# A nanobody for the aspartate carbamoyltransferase regulatory chain

The target, from the aspartate carbamoyltransferase regulatory chain of Methanocella arvoryzae: MTGKRELRVKPIVNGTVIDHITSGQSLNVLKILGINAASRYVVSVLMNVPSGEMKGKDVVKIENRELDPEELDSIALIAPRATINIIRNYEVVGKHRVDPPREVSGLVRCGNPNCISNTNEPVTSRFTVERTGDDIQLRCSYCEYVIDQEIADHLL

The starting nanobody: QVQLVESGGGLVQPGGSLRLSCAASGFIFSFYDMNWVRQPPGKGLEWVSGISDDGGGTTYADSVEGRFTIIRDNDKKMVYLQMTSLKTEDTAVYYCARERASYPGWLDGGLTVEGQGTQVTVSS

Here is the predicted structure of the unmutated complex.
């Protein structure tokens, strides 16, 4: 092949591939999934892989774990085109495009420093998710502060 | 069993047009990105074009961009390559190839060439 140079990543036998992640967002996807240095899964991350539609994408491969596709819809907040692929014996056996949830709790910090969820009180952040096409904004349920840009910068 | 059957090749003059077809079977077609690759006479395989599983993203090698269009029909399990403004350097055997797990087709080890290909010859 005379195509573009990329790091070679072997196919996984069983597990989950999260494809079509907005370029640069793969680590934030892992944060939403609760996957960190203490996790015991073999995880491969491909960053800035060429993609015709997205001008580049990230891919996350998680070996030997089948993630529930519907539980991953919060990824849509930062990767609205992401797709969840379930792999068994090298074949894709399930595929789900993320669909943003109507409400999120405990995932995003409110940008209003005076919000009750940013105090010493044990109040979990809560937002209503508002969508126009692929554009997403979050409205705080307590103080109505709106996060409409750089949602990833507000992840807890 | 995975099968990819290419057709539509032929002899054409420079500046001409052809449409290649690839019929797929033996796998859930709509779950995979698809690609066209070609093998010019006496040379190795060269990536030509790719299309995402839902058809929303297309990519092209620099040498064919603006002249070739990749299209897929998930209901019919078909991939097409519409070629226009053909040049003698486009002469090759053309193959369609499936990617594993929505992986771009120009990465090493990501493509599987399964069919016999279809010959395109551009000659006066």
């Amino acid at each position: 092949m005379t195509g573009k140079r990329e790091l070679r990543v072997k196919p996984i036998v069983n597990g989950t591939v999260i494809d079509h992640i907005t370029s640069g967002q793969s680590l934030n996807v892992l944060k939403i999934l609760g996957i960190n240095a203490a996790s015991r899964y073999v995880v491969s991350v491909l960053m800035n892989v060429p993609s015709g539609e997205m001008k580049g994408k990230d891919v996350v491969k998680i070996e030997n774990r089948e993630l529930d596709p519907e539980e991953l819809d919060s990824i849509a907040l930062i990767a609205p085109r992401a797709t969840i692929n379930i792999i068994r014996n090298y074949e894709v056996v399930g595929k789900h495009r993320v669909d943003p949830p109507r409400e999120v709790s405990g995932l995003v910090r409110c940008g209003n420093p005076n919000c009750i969820s940013n105090t010493n009180e044990p109040v979990t952040s809560r937002f209503t998710v508002e969508r126009t096409g692929d554009d997403i904004q979050l409205r705080c349920s307590y103080c109505e502060y709106v996060i409409d840009q750089e949602i990833a910068d507000h992840l807890l | 069993q995975v099968q990819l059957v290419e057709s539509g090749g032929g002899l054409v003059q420079p500046g001409g047009s052809l449409r290649l077809s690839c019929a797929a079977s033996g796998f859930i077609f709509s779950f995979y990105d698809m690609n066209w690759v070609r093998q010019p006479p006496g040379k190795g395989l060269e990536w030509v074009s790719g299309i995402s599983d839902d058809g929303g993203g297309t990519t092209y090698a620099d040498s064919v961009e603006g002249r070739f269009t990749i299209i897929r029909d998930n209901d019919k399990k078909m991939v097409y390559l519409q070629m226009t403004s053909l040049k003698t350097e486009d002469t090759a055997v053309y193959y369609c190839a499936r990617e594993r797990a929505s992986y771009p087709g120009w990465l090493d080890g990501g493509l599987t060439v399964e069919g016999q290909g279809t010959q395109v010859t551009v000659s006066s």

The site joins the target's strand residues Glu91 to Lys95, neighbouring strands, and loops around Pro11 and Pro50. At the start, binder Phe31 lies along target Val92 to Lys95, binder Tyr32 and Arg98 engage target Glu91, and binder Asp53 forms a salt bridge with target Lys95.

All structures and binding outcomes here are computed, and none has been measured. Numbering is sequential along each chain and follows no antibody scheme. Replacements are always in the binder, and each mutant is compared with the parent, the best design so far.

## The binding loops and the strand edge

What happens to binding with G57L+P104W+L111V? It is predicted to stay level, so the parent stays. Originally, binder Gly57 and Pro104 only graze target Glu53 and Lys57, and binder Leu111 has no lasting contact. The mutant cannot be placed reliably, so its contacts are unknown.

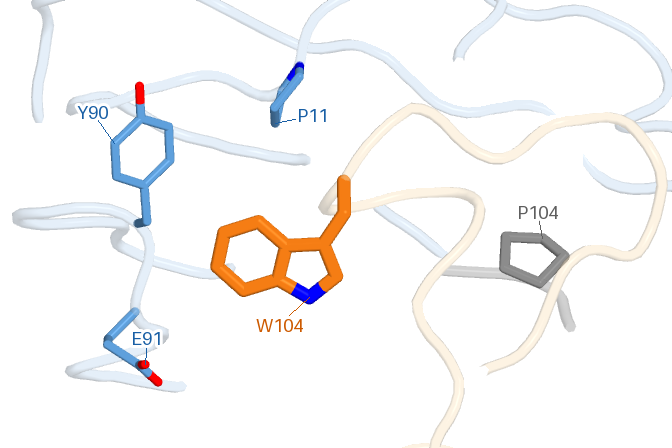
P104W near target Pro11, Tyr90 and Glu91, with the old binder laid onto the new pose (old side chain gray, new orange, target residues blue). The close-ups each come from a single predicted structure, whose polar contacts are dashed; the discussion ignores those that don't recur across predictions.

What is the expected effect of F31N+G56N+W106F? Binding is expected to diminish, and the parent is kept. Binder Phe31 covers target Val92 to Lys95, and binder Trp106 rests on target Lys4 and Pro50, while position 56 has no steady partner. Smaller side chains may bury less surface, but the new pose is uncertain.

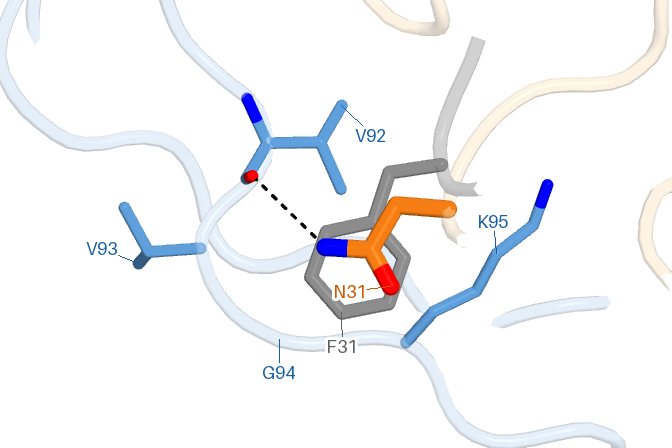
F31N beside target Val92 to Lys95.

Does F31W+D53H compromise binding? Yes, in the prediction, so it is dropped. Histidine removes the negative charge that pairs with target Lys95, and tryptophan may be too bulky for the strand edge. Without a dependable pose, both explanations are tentative.

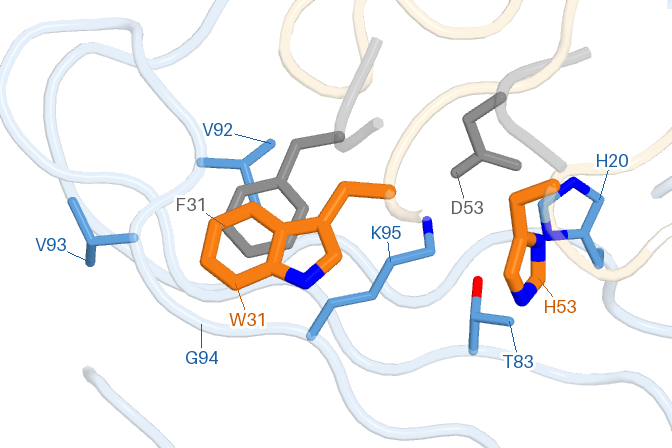
F31W+D53H with target His20, Thr83 and Val92 to Lys95.

Is binding enhanced by S102G+L107D+G110Y? Yes, predicted binding is greatly enhanced, and this becomes the parent. None of the old residues holds a steady contact. In a shifted pose, binder Gly102 hydrogen-bonds through its backbone to target Asp19, while binder Tyr110 lies against target Leu7 and bonds to the backbone of target Arg8. Binder Asp107 just brushes target Arg5. Glycine may let the loop settle closer, though the credit cannot be divided.

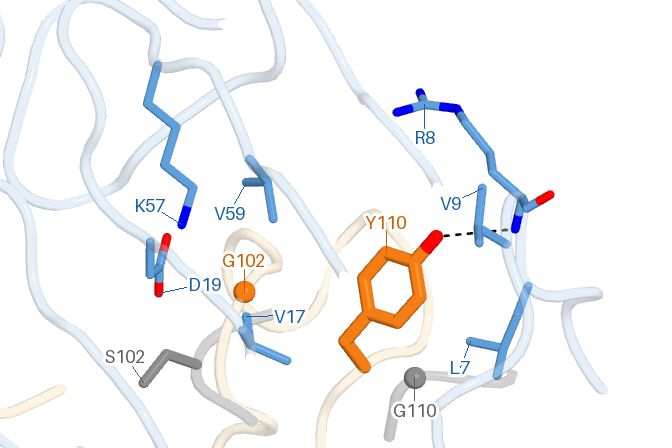
S102G+G110Y with target Leu7, Arg8, Val17 and Asp19.

Can F31H+Y110W be made without losing binding? No, computed binding drops, and the parent stays. Binder His31 keeps the backbone bond to target Lys95 but covers only target Val92 and Val93. Binder Trp110 loses the bond to target Arg8 and scarcely reaches target Leu7. Either loss could matter.

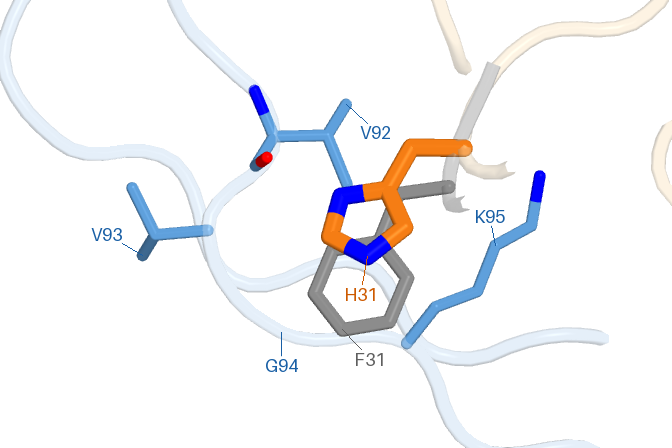
F31H beside target Val92 to Lys95.

## Around the target's Pro50 and Pro11 loops

Would G57T+P104A be preferred over the parent? Yes, it is predicted to bind better and is carried forward. Binder Thr57 reaches target Glu53, where glycine has no steady contact. Binder Ala104 keeps proline's contact with target Pro50 but not with Val49. Added packing or a freer loop may explain the gain.

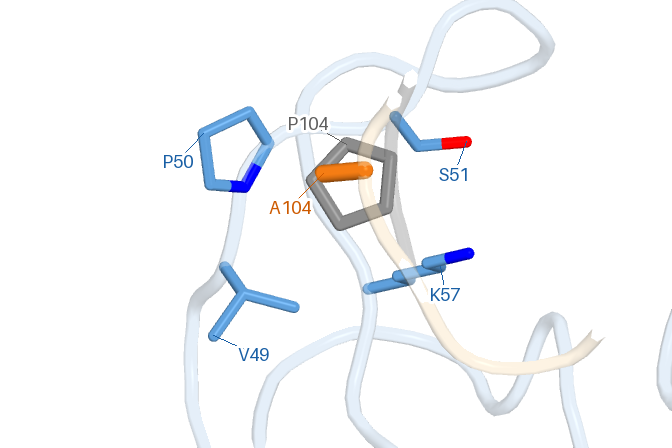
P104A with target Val49, Pro50, Ser51 and Lys57.

How does binding respond to Y32I+T57W+R98H? It is predicted to deteriorate sharply, so the parent remains. The replacements remove the tyrosine and arginine that bond to target Glu91, and the threonine against target Glu53. Losing both partners of Glu91 is a plausible cause, but no trustworthy pose emerges.

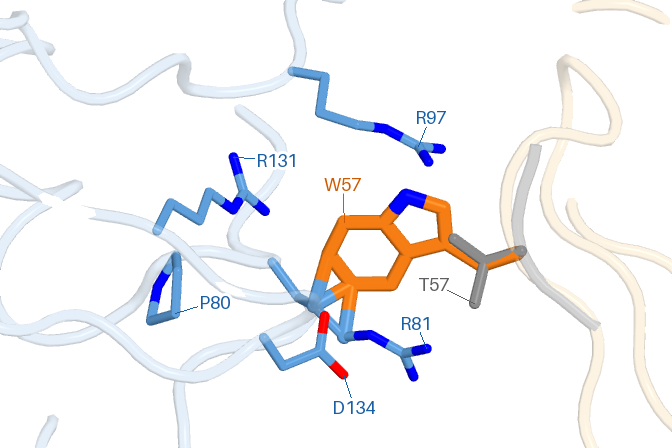
T57W near target Pro80, Arg81, Arg97, Arg131 and Asp134, with the old binder laid onto the new pose.

What effect should Y110I have? Essentially none is expected, and tyrosine stays. Binder Ile110 gives up the ring's contacts with target Leu7 and Pro11. A new backbone bond between binder Gly105 and target Pro50 may compensate.

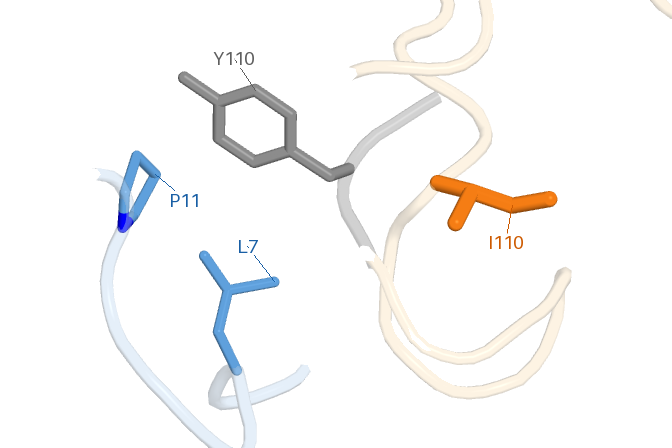
Y110I with target Leu7 and Pro11.

Does Y32I+G102H+Y103L compromise binding? Yes, the predicted loss is large, and the mutant is set aside. Binder Ile32 still touches target Val92 but loses tyrosine's hydrogen bonds, and binder Leu103 loses those to target Val9 and Lys61. The pose shifts, with binder His102 bonding to target Lys61 and Tyr90 instead of Asp19. The new contacts apparently cannot replace the old polar network.

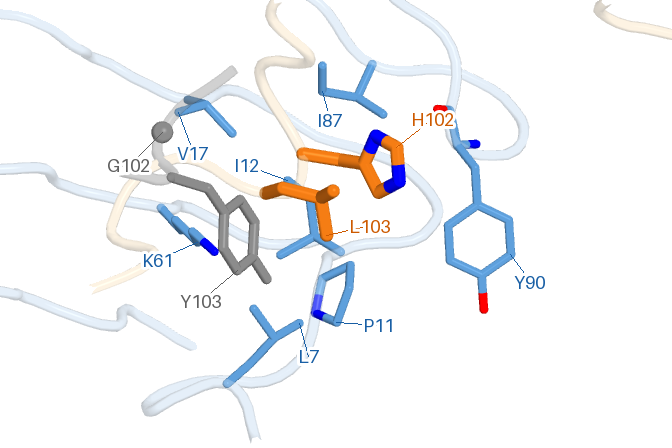
G102H+Y103L with target Leu7, Pro11, Lys61 and Tyr90.

## The strand face and its rim

Is binding enhanced by F31Y? No, modelled binding is essentially unaltered, and phenylalanine stays. Binder Tyr31 makes the same contacts along target Val92 to Lys95, suggesting that the shared ring does the work and the hydroxyl adds little.

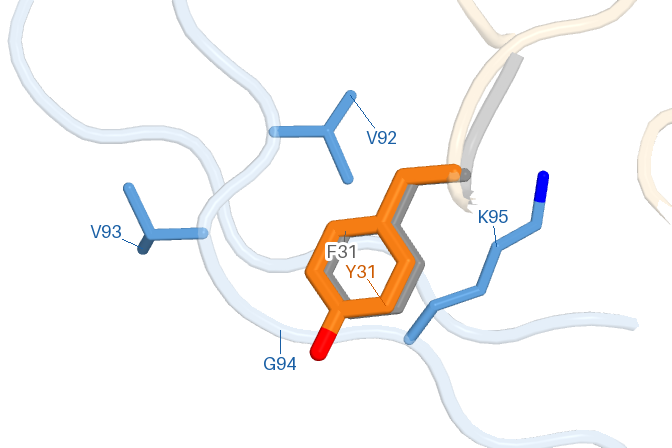
F31Y beside target Val92 to Lys95.

Can G102M be introduced without losing binding? No, predicted binding falls steeply, so glycine is kept. Binder Met102 nestles against target Pro11, Ile87 and Tyr90, but the pose moves and its backbone bonds to target Lys61 instead of Asp19. A large side chain here seems to displace the loop, at a cost that extra packing does not repay.

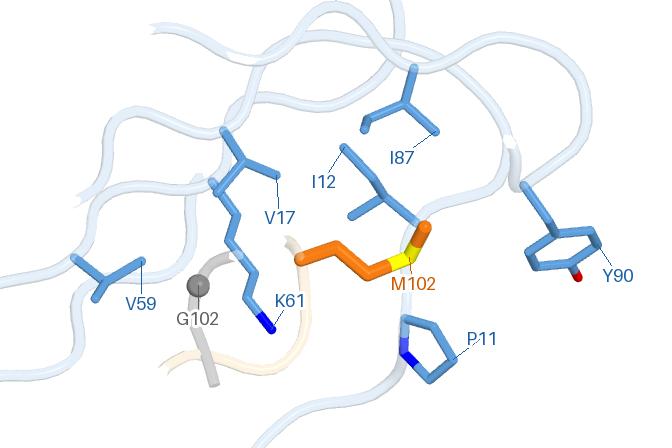
G102M with target Pro11, Lys61, Ile87 and Tyr90.

Would D33N+R100K be preferred for engaging the target? No, neither design is predicted to bind better, and the parent stays. Binder Asn33 turns a like-charge encounter with target Glu53 into a hydrogen bond. However, binder Lys100 only skims target Pro11, where arginine rests, and in the shifted pose binder Tyr103 loses hydrogen bonds. These effects may cancel.

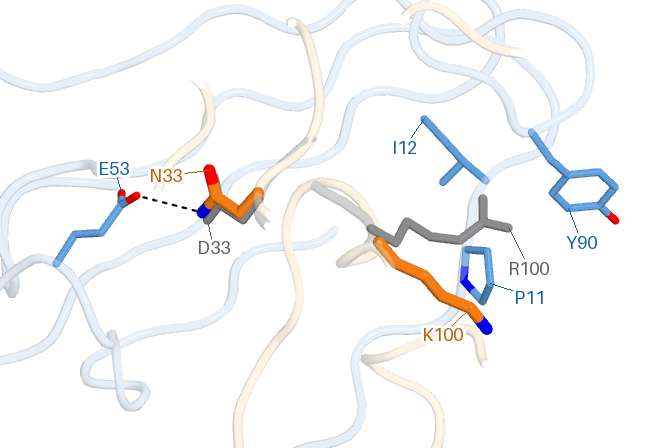
D33N+R100K with target Pro11, Ile12, Glu53 and Tyr90.

What happens when the binder carries A101P? Predicted binding improves, giving a new parent. Binder Pro101 keeps alanine's contact with target Asn85 and adds target Val92. Its ring probably fills this nonpolar space better and may also steady the loop beside the flexible glycine.

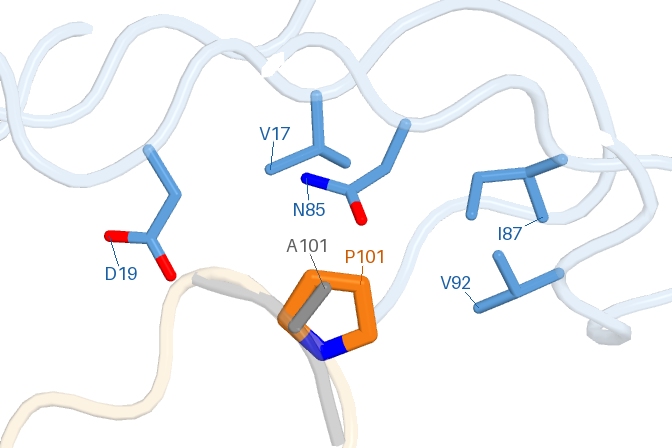
A101P with target Asp19, Asn85, Ile87 and Val92.

What is expected of P101A+D107L? Binding is expected to diminish, so the parent is retained. Binder Ala101 makes only glancing contacts, and binder Leu107 lies on target Val49 and Pro50, whereas aspartate sits near target Arg5. Binder Gly102 again trades target Asp19 for Lys61. Removing the helpful proline likely contributes, while leucine's share is unknown.

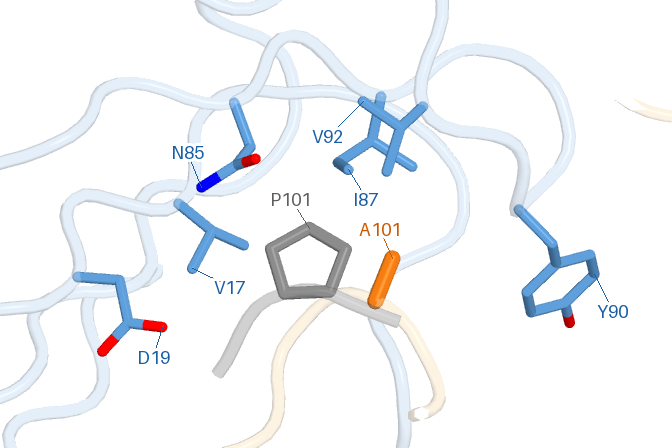
P101A with target Asn85, Ile87, Tyr90 and Val92.

## The target's N-terminal segment and Lys61

Does I28V+Y110W compromise binding? No, it is computed to match the parent, which stays. Binder residue 28 remains marginal beside target Val92. Binder Trp110 spreads over target Val9 to Pro11 and swaps tyrosine's hydrogen bond to target Lys61 for one to the Val9 backbone, apparently an even exchange.

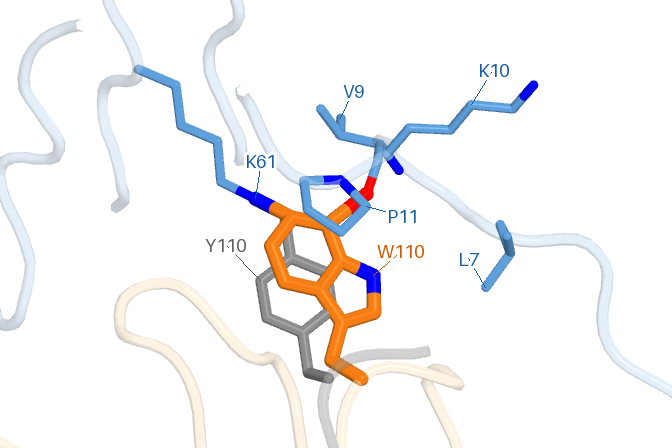
Y110W with target Val9, Lys10, Pro11 and Lys61.

Is binding enhanced by Y110M? No, predicted binding is probably diminished, and tyrosine is kept. Binder Met110 touches target Leu7 and Pro11 but loses the bond to target Lys61. The contacts do not settle the cause, since isoleucine is tolerated here in an earlier parent.

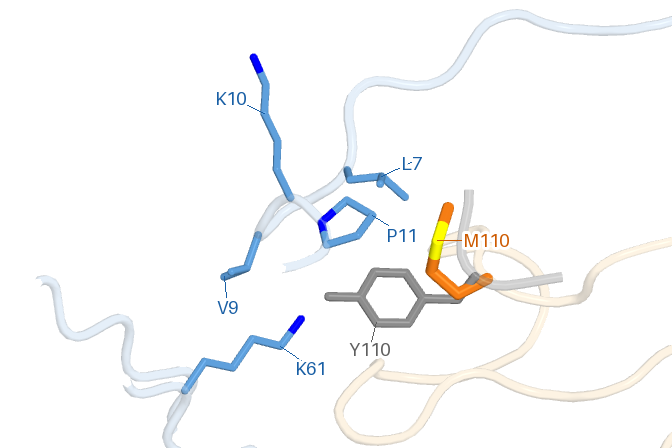
Y110M with target Leu7, Pro11 and Lys61.

Can Y103F+D107G+Y110D be made without losing binding? Yes, binding is predicted to hold steady, and the parent stays. Binder Phe103 keeps the backbone bond to target Lys57 and covers target Leu7, Pro11 and Lys61, perhaps standing in for the ring lost at binder position 110. Binder Asp110 meets target Leu7, and binder Gly107 gives up only a faint contact with target Arg5.

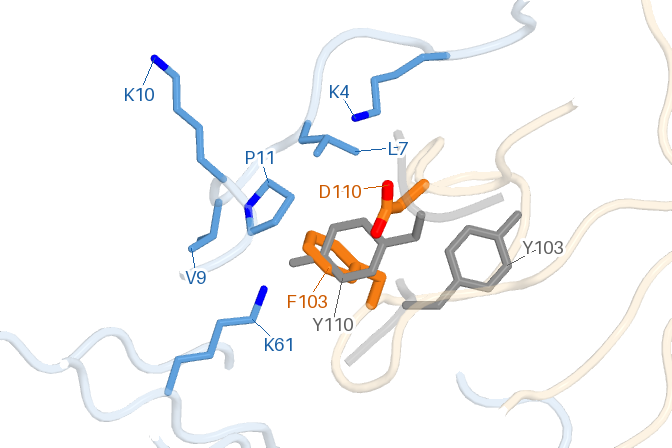
Y103F+Y110D with target Leu7, Pro11 and Lys61.

Would Y103V be preferred over the parent? No, neither is predicted to bind better, so the parent stands. Binder Val103 loses the backbone bond to target Lys57, while binder Asp108 gains a salt bridge with target Arg8 and a backbone bond to target Arg5, which may offset the loss.

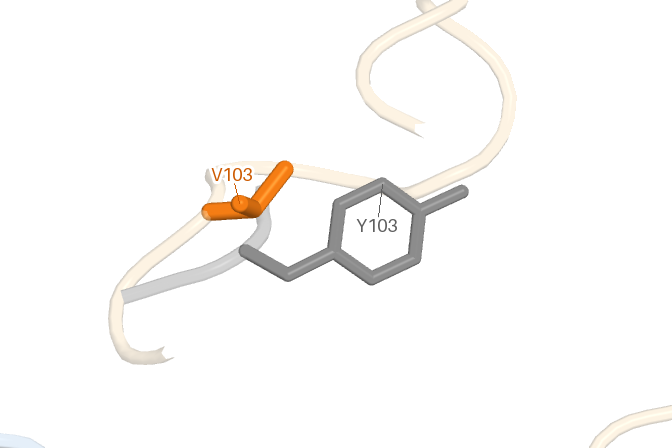
Y103V, with no target residue close enough to draw.

## The whole interface

The best design carries G57T+A101P+S102G+P104A+L107D+G110Y. Its interface is confidently modelled, and it is predicted to bind far better than the start.

Its sequence: QVQLVESGGGLVQPGGSLRLSCAASGFIFSFYDMNWVRQPPGKGLEWVSGISDDGGTTTYADSVEGRFTIIRDNDKKMVYLQMTSLKTEDTAVYYCARERPGYAGWDDGYLTVEGQGTQVTVSS

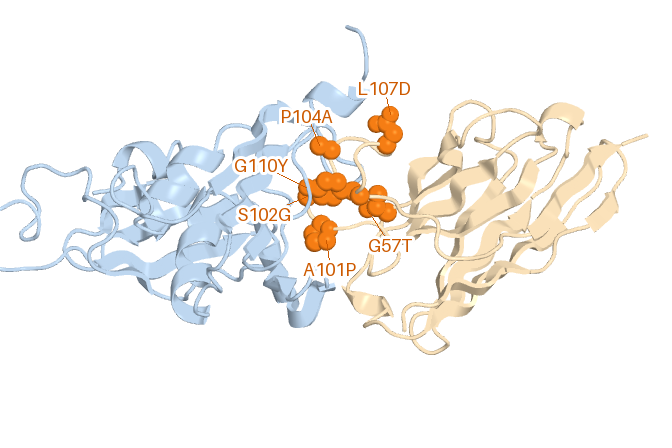
The final complex, with the target pale blue, the binder pale orange and side chains that differ from the start as orange spheres.

The predictions favor phenylalanine or tyrosine at binder position 31, along target Val92 to Lys95. They also favor keeping binder Tyr32 and Arg98 at target Glu91, and binder Asp53 at target Lys95, although that evidence comes from combined replacements.

In the binder's long loop, they favor Pro101 against target Asn85 and Val92, followed by Gly102 with its backbone bonded to target Asp19. Binder Thr57 and Ala104 help as a pair. Binder positions 103 and 110 accept varied side chains, though methionine at 110 is probably unfavorable. Above all, the predictions argue against bulk at binder position 102 and against combinations that strip target Glu91 of its polar partners.